The target is archease, a protein from a Deltaproteobacteria bacterium.

Archease sequence: MADHSFEEHVGEVRLLVRAGTLAELFAESGRALAELMTDAAGAPTGATEHVVVRARDREALLVEWINELVYRSETRKKVYTEFDVERVDDHELSVAAHGVDATDLRTAVKAATFHDLRIDEGPEGFRASVVLDV

Starting nanobody sequence: QVKLQQSGGGLVQPGGSLRLSCAASESGVLIPRGGWYRQAPGNQRELVATINLGGNAKYADSVKGRFTISRDNAKNTVYLQMNNLEPGDTAVYYCNLKIYPGGEPGVDYWGQGTQVTVSS

This is the structural model for those sequences.
Amino acid sequence: MADHSFEEHVGEVRLLVRAGTLAELFAESGRALAELMTDAAGAPTGATEHVVVRARDREALLVEWINELVYRSETRKKVYTEFDVERVDDHELSVAAHGVDATDLRTAVKAATFHDLRIDEGPEGFRASVVLDV
Amino acid sequence: QVKLQQSGGGLVQPGGSLRLSCAASESGVLIPRGGWYRQAPGNQRELVATINLGGNAKYADSVKGRFTISRDNAKNTVYLQMNNLEPGDTAVYYCNLKIYPGGEPGVDYWGQGTQVTVSS
């Protein structure tokens, strides 16, 4: 159970994510990023990339995760669309990520920011809000 | 209740040009990608061109070098400039926009279709 939505702001986009577990929250945030970068994707690649990010708390971890995906997309010319979360806690995220080749990639997203960054945990799971610089 | 309004089609001679437009009716929406598709009688609908939020475009081989997709984010509008038109380009052209109305999941919307006819 996970979904996402966006709210447009001048020069920024707010990403909203809902998920039943913390692992699902991080996976869905990656899928939401892909929605901003791809135009419905080409053929799958054969290579899975192992991504590990670390941070001081789960909010900072979300920012590090999104920024790592942006960085990899720029440098490897891929859009990461599928995610298998191997391990997650408040300080570390380990994901097997699958990318599709992006031959003319021009990323719209520059970075995730700490502005109004929140992850709320409740009886129905997690909700996150993160502002992306675009 | 987002609606897409297409315009710009019509009848043109071979070698001519047309520009199609597709505008979303609602302000304050995010449109991470848009595209143009076409369908000639007796054929399946086929992809013509797509454009993402950053302006990255892709084209079907049959239109590369002749068609250009572009977008104006302030107007929530996607365009298709069609140059050097051939009779084989005759079709109904449909726009498709992925739209996030604020706070809600994204949905694909389709325009009503615009006839383009290239007569020899």

The complexes and rankings described here come from a structure prediction model, and no experiment has tested them.

### Design 1: positions 50 and 100

The first design combined threonine 50 to tyrosine in CDR2 with tyrosine 100 to leucine in CDR3. It was predicted to destabilize the complex strongly, and the starting nanobody remained the parent sequence. In that parent, Thr50 only grazed archease Asp39, while Tyr100 hydrogen-bonded to archease His4 and lay against His4, Ser5 and Phe6. The new complex had no reliable pose, so its contacts could not be read. One likely factor is that leucine's side chain cannot hydrogen-bond, though the two replacements were not tested apart.

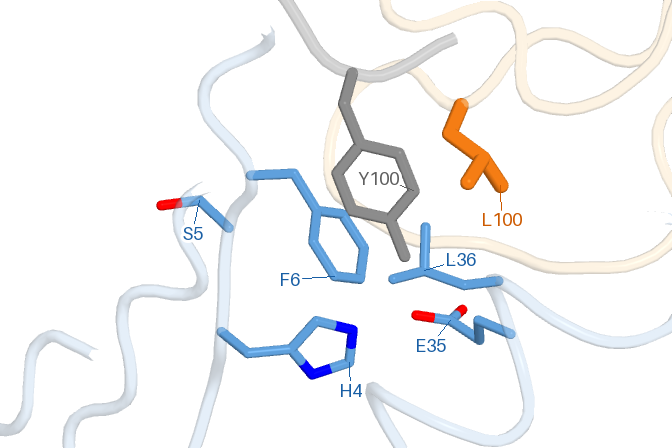
Tyrosine 100 to leucine, with the old side chain in gray, the new one in orange and archease residues, including His4, Ser5 and Phe6, in blue. Here and below, any dashes link polar atoms that lie close in one sampled model; some don't hold up in repeat predictions, and the text doesn't count them.

### Design 2: positions 29 and 30

Two neighbors in CDR1 changed together: valine 29 to tyrosine and leucine 30 to tyrosine. Predicted affinity decreased sharply, and the parent sequence was kept. Val29 had made only slight contact with archease Glu8, but Leu30 had nestled against the nonpolar side chains of Phe6 and Val13. With both tyrosines in place, the model could not settle on a binding pose. The larger, more polar side chains may have suited this greasy patch poorly, but the pair cannot be separated.

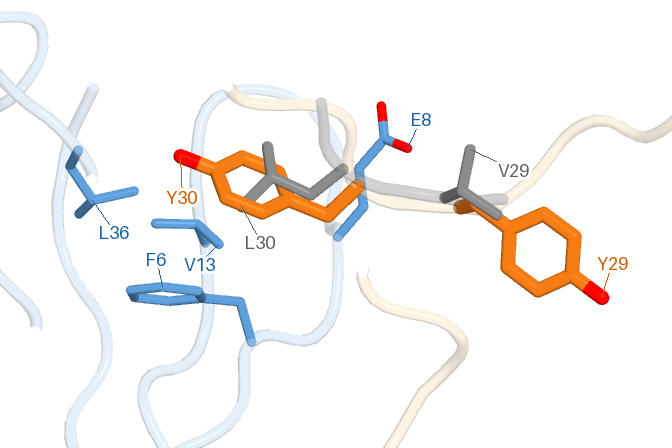
Valine 29 to tyrosine and leucine 30 to tyrosine, shown with archease Phe6, Glu8, Val13 and Leu36.

### Design 3: positions 53, 55, 56 and 58

This CDR2 design carried leucine 53 to phenylalanine, glycine 55 to leucine, asparagine 56 to arginine and lysine 58 to arginine. It underperformed the parent sequence in silico and was set aside. Phe53 kept Leu53's contact with archease Ala108 and added Val134, and both arginines formed salt bridges with Asp39. Leu55 merely brushed Arg106, as Gly55 had. However, Asn56 had hydrogen-bonded to the backbone of Asp104 and touched Arg106, and both interactions disappeared. The added charge pairs perhaps did not repay that loss; the contacts alone do not settle it.

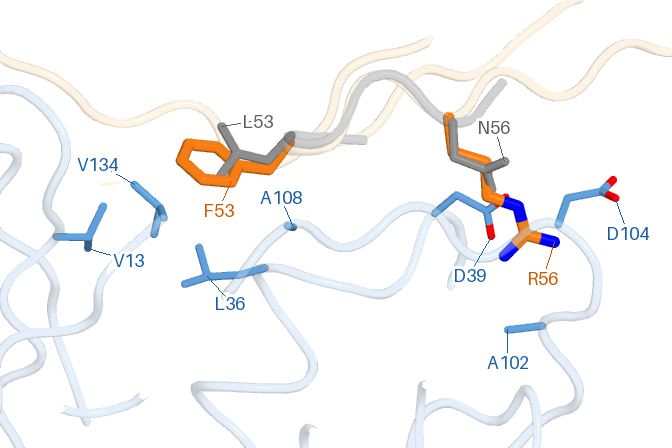
Leucine 53 to phenylalanine and asparagine 56 to arginine, near archease Asp39, Asp104, Ala108 and Val134.

### Design 4: positions 53 and 55

Here leucine 53 to arginine was paired with glycine 55 to serine, both in CDR2. The design was predicted to bind more weakly than the parent sequence, which stayed in place. Leu53 had rested on archease Ala108; Arg53 instead formed a salt bridge with Glu8. Ser55 lost Gly55's faint touch on Arg106, and the binder's Pro32 lost its contact with Leu36. A plausible reading is that the new charge pair did not make up for the lost nonpolar contact.

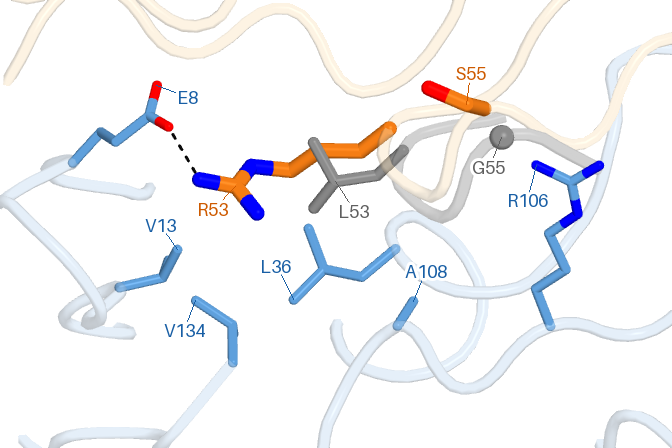
Leucine 53 to arginine and glycine 55 to serine, with archease Glu8, Leu36, Arg106 and Ala108 among the residues drawn.

### Design 5: positions 28 and 100

Glycine 28 to arginine in CDR1 joined tyrosine 100 to leucine in CDR3. The model predicted a large loss of binding, so the parent sequence again went forward unchanged. Gly28 had been only marginally in contact with archease Glu8. Tyr100 still had its hydrogen bond to His4 and its contacts with His4, Ser5 and Phe6 to lose. No trustworthy pose emerged. Leucine's lack of a hydrogen-bonding side chain may again have contributed, but the effect of Arg28 remained hidden.

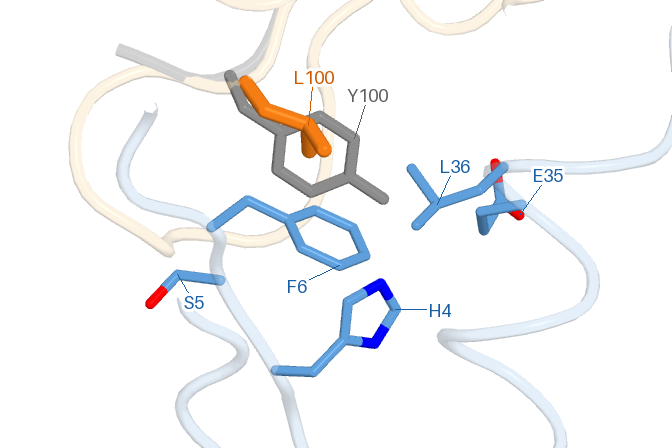
Tyrosine 100 to leucine, laid onto the earlier design's pose beside archease His4, Ser5, Phe6, Glu35 and Leu36.

### Design 6: positions 30 and 53

Leucine 30 to isoleucine in CDR1 was combined with leucine 53 to phenylalanine in CDR2. The pair was predicted to stabilize the complex by a large margin, and both replacements entered the parent sequence. Ile30 kept Leu30's contacts with archease Phe6 and Val13 and added Glu7 and Glu8. Phe53 exchanged Ala108 for Val13, Leu36 and Val134. The binder's Arg33 lost its salt bridge with Glu35, yet the prediction still improved. The larger, aromatic Phe53 probably helped by covering more nonpolar surface, though credit belongs to the pair.

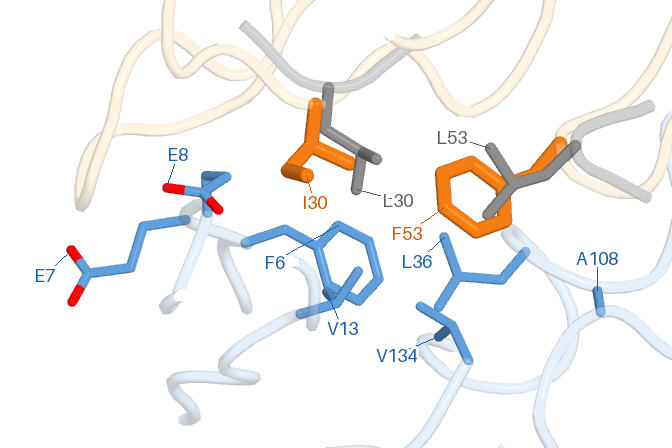
Leucine 30 to isoleucine and leucine 53 to phenylalanine, facing archease Phe6, Val13, Leu36, Ala108 and Val134.

### Design 7: positions 30 and 104

Isoleucine 30 to leucine restored the original CDR1 residue, alongside glutamate 104 to glycine in CDR3. Predicted affinity decreased, and the parent sequence kept Ile30 and Glu104. Leu30 touched archease Phe6 and Val13 but not Glu7 or Glu8, and the binder's Phe53 lost Val13. Position 104 only skimmed Ser5 before and after. Since leucine and isoleucine are similarly nonpolar, side-chain shape may matter here, although Gly104 could also have played a part.

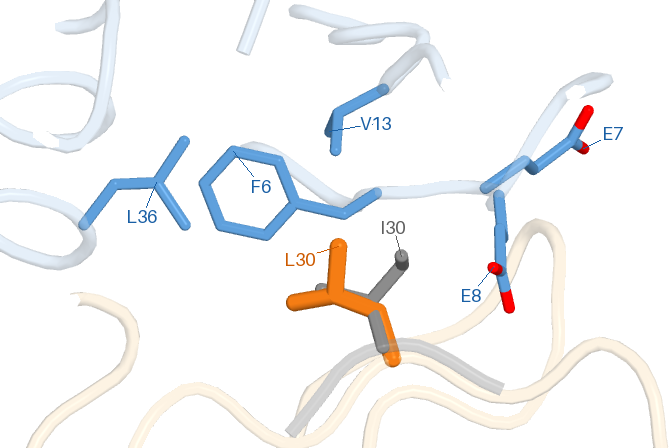
Isoleucine 30 to leucine, with archease Phe6, Glu7, Glu8, Val13 and Leu36.

### Design 8: positions 50, 51, 53 and 58

Four CDR2 residues changed: threonine 50 to lysine, isoleucine 51 to asparagine, phenylalanine 53 to tryptophan and lysine 58 to isoleucine. This was predicted to diminish binding severely, leaving the parent sequence as it was. Thr50 had hydrogen-bonded to archease Asp39, and Phe53 had covered Val13, Leu36 and Val134. Ile51 and Lys58 had made only glancing contacts, Ile51 with Asp39 and Lys58 with Asp39 and Ala40. The modelled interface became unreliable, and with four changes at once the contacts do not reveal which mattered most.

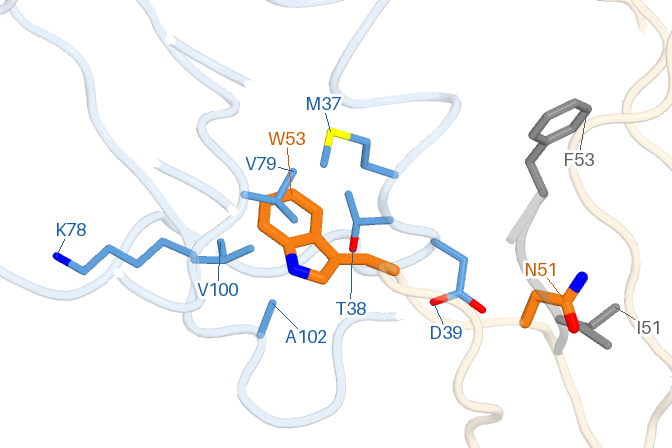
Isoleucine 51 to asparagine and phenylalanine 53 to tryptophan, laid onto the earlier design's pose near archease Met37, Thr38 and Asp39.

### Design 9: positions 32 and 103

Proline 32 to leucine in CDR1 was tried with glycine 103 to phenylalanine in CDR3. The complex was predicted to be far less stable, and neither replacement was carried forward. Pro32 had rested on archease Glu35, while Gly103 ran lightly past Ser5, Phe6, Glu7 and Leu16. No dependable pose remained. Phenylalanine is much larger than glycine and may have been too bulky for so close a spot, but Leu32 could equally have contributed.

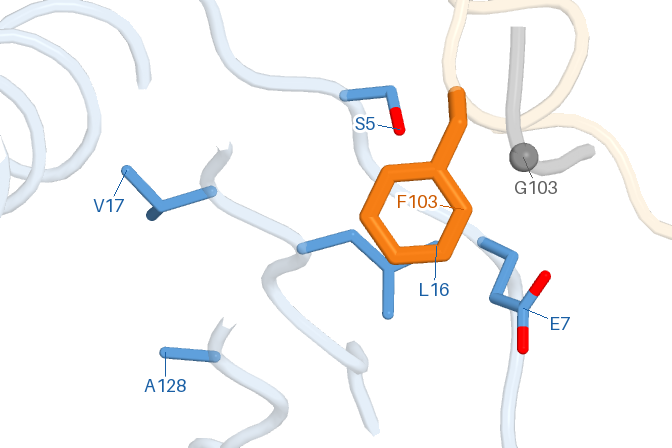
Glycine 103 to phenylalanine, laid onto the earlier design's pose near archease Ser5, Glu7 and Leu16.

### Design 10: positions 33, 53, 55 and 100

This design held arginine 33 to serine, phenylalanine 53 to leucine, glycine 55 to asparagine and tyrosine 100 to phenylalanine. It was predicted to bind much more weakly, so the parent sequence stood. Arg33 had lain against archease Asp39, Phe53 against Val13, Leu36 and Val134, and Gly55 had just reached Arg106. Tyr100 had hydrogen-bonded to His4 and Glu35. Phe100 kept the aromatic ring but not the hydroxyl, a possible cause among several in a complex with no reliable pose.

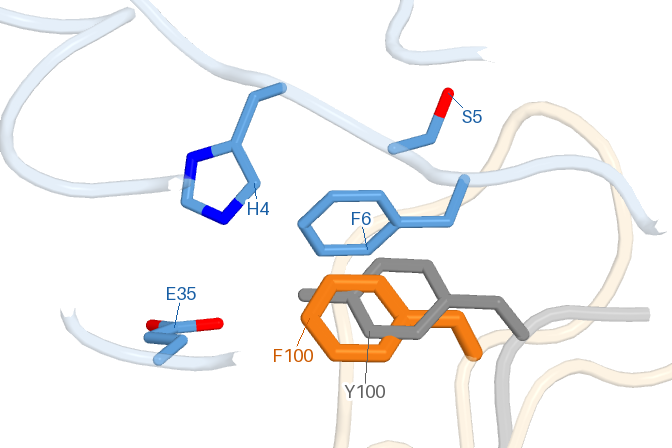
Tyrosine 100 to phenylalanine, beside archease His4, Ser5, Phe6 and Glu35.

### Design 11: positions 52, 55, 56 and 102

Asparagine 52 to leucine, glycine 55 to leucine and asparagine 56 to aspartate in CDR2 accompanied glycine 102 to serine in CDR3. Predicted affinity fell steeply, and the parent sequence was retained. The side chain of Asn52 had hydrogen-bonded to the backbone of archease Met37, and that of Asn56 to the backbones of Asp104 and Arg106. The two glycines had made only light contacts. Leucine's inability to replace Asn52's hydrogen bond may partly explain the lost pose.

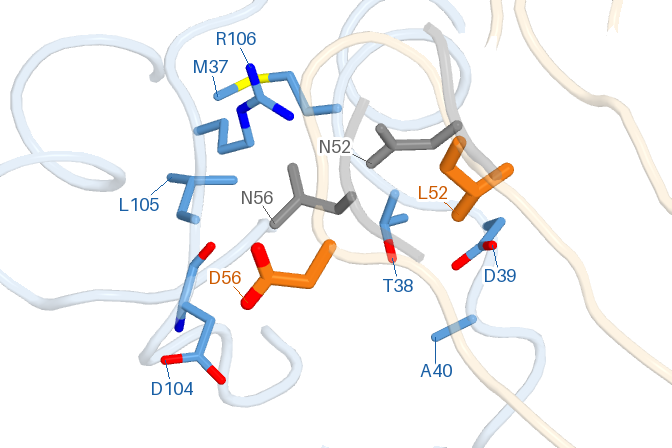
Asparagine 52 to leucine and asparagine 56 to aspartate, laid onto the earlier design's pose near archease Met37, Asp104 and Arg106.

### Design 12: positions 52 and 54

Two CDR2 replacements, asparagine 52 to threonine and glycine 54 to alanine, were made together. The design was predicted to bind more tightly, and both became part of the parent sequence. Thr52 preserved the side-chain hydrogen bond to the backbone of archease Met37 and its contact with Thr38, while also touching Met37. Ala54 gained a backbone-to-backbone hydrogen bond with Leu36 and rested on Met37, Arg106, Thr107 and Ala108. These small side chains probably added contact without crowding the loop.

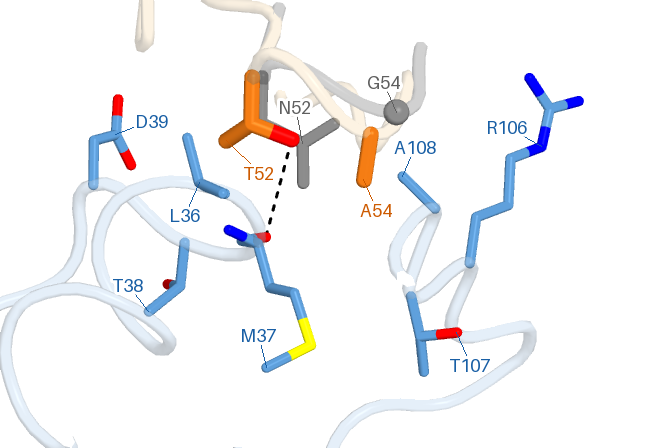
Asparagine 52 to threonine and glycine 54 to alanine, with archease Leu36, Met37, Thr38 and Arg106 among the residues drawn.

### Design 13: positions 28, 33, 101 and 106

Glycine 28 to arginine and arginine 33 to histidine in CDR1 were joined by proline 101 to lysine and glycine 106 to alanine in CDR3. The set outperformed the parent sequence in silico, and all four replacements were carried forward. Arg28 formed a salt bridge with archease Glu8, a natural match of opposite charges. His33 hydrogen-bonded through its side chain to the backbones of Glu35 and Thr38, where Arg33 had made only light contact. Positions 101 and 106 had no steady contact before or after, so their contribution is unclear.

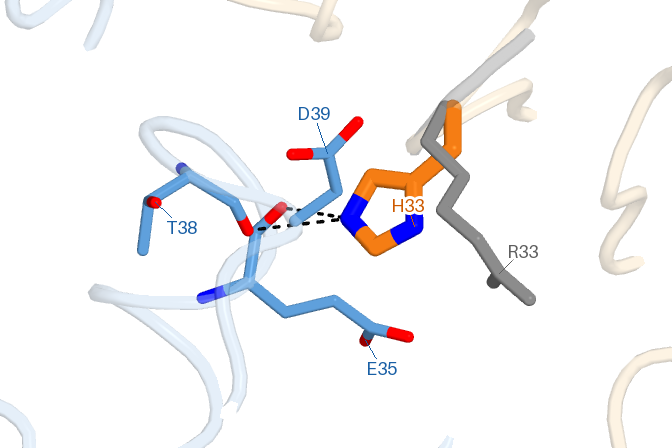
Arginine 33 to histidine, with archease Glu35, Thr38 and Asp39.

### Design 14: positions 33, 53, 54 and 102

Histidine 33 to tyrosine, phenylalanine 53 to leucine, alanine 54 to arginine and glycine 102 to tyrosine made up this design. It was predicted to destabilize the complex strongly, and the parent sequence was unchanged. His33 had bonded to the backbones of archease Glu35 and Thr38; Phe53 had covered Val13, Leu36, Ala108 and Val134; Ala54 had sat closely against Met37, Arg106, Thr107 and Ala108. Gly102 had only skirted Glu7. Large, charged Arg54 may have fitted badly beside Arg106, but no reliable pose exists to confirm it.

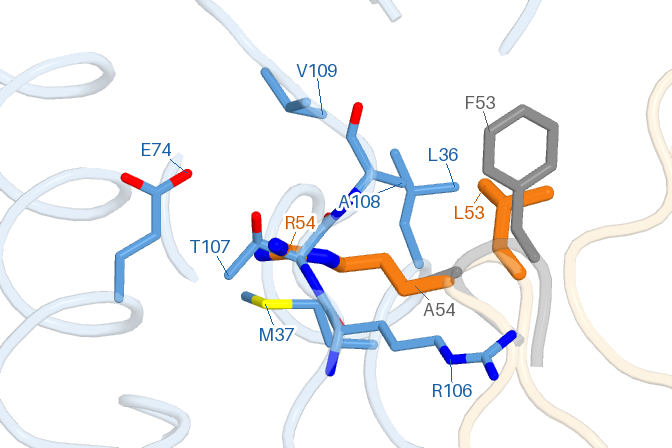
Phenylalanine 53 to leucine and alanine 54 to arginine, laid onto the earlier design's pose near archease Leu36, Met37, Arg106 and Ala108.

### Design 15: positions 53, 56, 100 and 103

Phenylalanine 53 to tyrosine and asparagine 56 to phenylalanine in CDR2 were tested with tyrosine 100 to lysine and glycine 103 to aspartate in CDR3. Binding was predicted to diminish greatly, and the parent sequence persisted. Phe53 had occupied a mostly nonpolar patch, Asn56 had hydrogen-bonded to the backbones of archease Met37 and Arg106, and Tyr100 to His4 and Glu35. Gly103's backbone had bonded to Ser5. Phe56 could not supply Asn56's side-chain hydrogen bonds, one possible reason the pose was lost.

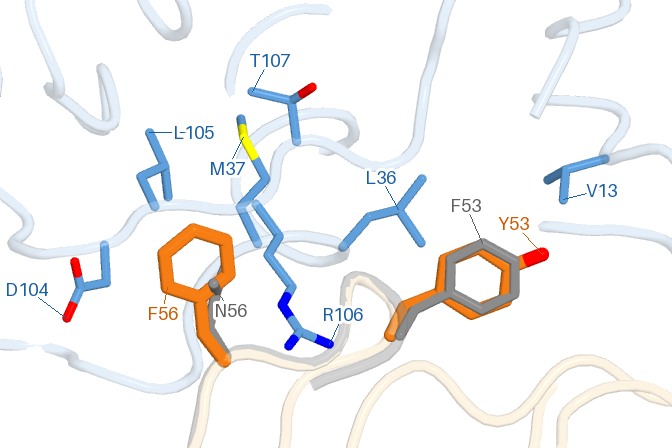
Phenylalanine 53 to tyrosine and asparagine 56 to phenylalanine, laid onto the earlier design's pose near archease Val13, Leu36, Met37 and Arg106.

### Design 16: positions 28, 53, 56 and 104

This design combined arginine 28 to glycine, phenylalanine 53 to tryptophan, asparagine 56 to glycine and glutamate 104 to arginine. It was predicted to bind more weakly, and the parent sequence held. Trp53 retained every listed contact of Phe53. Gly28, however, gave up the salt bridge with archease Glu8, and Gly56 lost the hydrogen bonds to the backbones of Met37 and Arg106. The binder's Thr52 also lost its hydrogen bonds to the backbones of Leu36 and Met37. Position 104 still only brushed Ser5. The lost polar and charged interactions plausibly outweighed what Trp53 preserved.

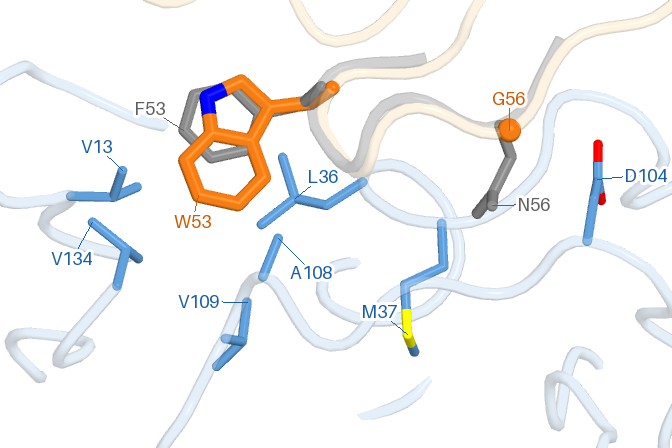
Phenylalanine 53 to tryptophan and asparagine 56 to glycine, with archease Leu36, Met37, Asp104 and Val134 among the residues drawn.

### Design 17: positions 32 and 52

Proline 32 to valine in CDR1 was paired with threonine 52 to asparagine in CDR2, the latter restoring the original residue. Predicted affinity dropped by a large margin, and neither replacement was kept. Val32 moved from archease Glu35 to Phe6. Asn52 touched Thr38 and Asp39 but lacked Thr52's hydrogen bonds to the backbones of Leu36 and Met37. Elsewhere, His33 lost its bonds to the backbones of Glu35 and Thr38, and Thr50 its bond to Asp39. This broad loss of polar contacts may explain the drop, but not which replacement began it.

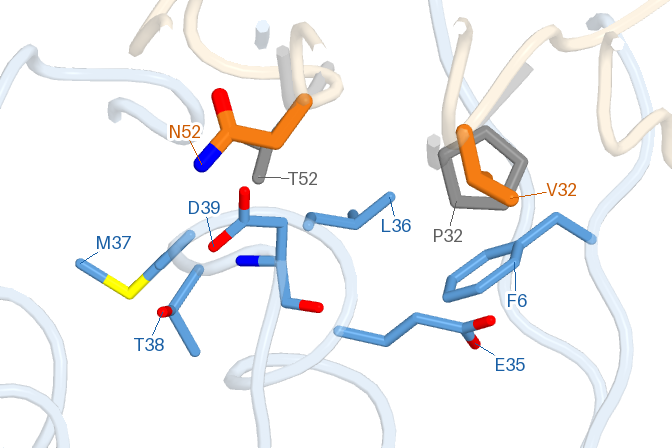
Proline 32 to valine and threonine 52 to asparagine, near archease Phe6, Glu35, Leu36, Met37, Thr38 and Asp39.

### The overall best design

The parent sequence established by Design 13 remained the best. It differed from the starting nanobody by glycine 28 to arginine, leucine 30 to isoleucine, arginine 33 to histidine, asparagine 52 to threonine, leucine 53 to phenylalanine, glycine 54 to alanine, proline 101 to lysine and glycine 106 to alanine. Its predicted improvement over the start was large, and its modelled interface was confident.

Best nanobody sequence: QVKLQQSGGGLVQPGGSLRLSCAASESRVIIPHGGWYRQAPGNQRELVATITFAGNAKYADSVKGRFTISRDNAKNTVYLQMNNLEPGDTAVYYCNLKIYKGGEPAVDYWGQGTQVTVSS

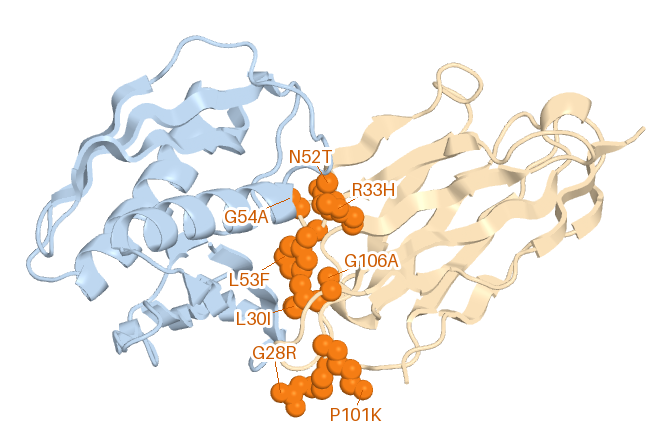
The whole final complex, with archease in pale blue, the nanobody in pale orange and the side chains that differ from the start as orange spheres.

### What this target wants from a binder

The predictions favor a nonpolar center with polar and charged contacts around it. At position 30, isoleucine suited archease Phe6 and Val13; leucine appeared in a weaker design and tyrosine in a much weaker one. At position 53, phenylalanine best matched the patch of Val13, Leu36, Ala108 and Val134. Tryptophan could keep those contacts, but no design carrying it improved. Arginine at 53 is best avoided.

Around this center, the predictions favor side chains that hydrogen-bond to archease's backbone: threonine at 52, asparagine at 56 and histidine at 33. Alanine suited position 54, whereas arginine there came with a collapse. Tyrosine 100 deserves caution: leucine, phenylalanine and lysine each accompanied a severe predicted loss, though never alone. Proline 32 and glycine 103 also seem best left in place, with the same doubt.

Archease's acidic residues favor positive partners. In the best design, Arg28 paired with Glu8, Lys58 with Asp39 and Lys98 with Glu35. Extra charge was no remedy by itself, however: arginines at 53 and 56 gained salt bridges in designs that still ranked worse. The predictions favor adding charge at the rim while preserving the nonpolar center and the hydrogen bonds to the backbone.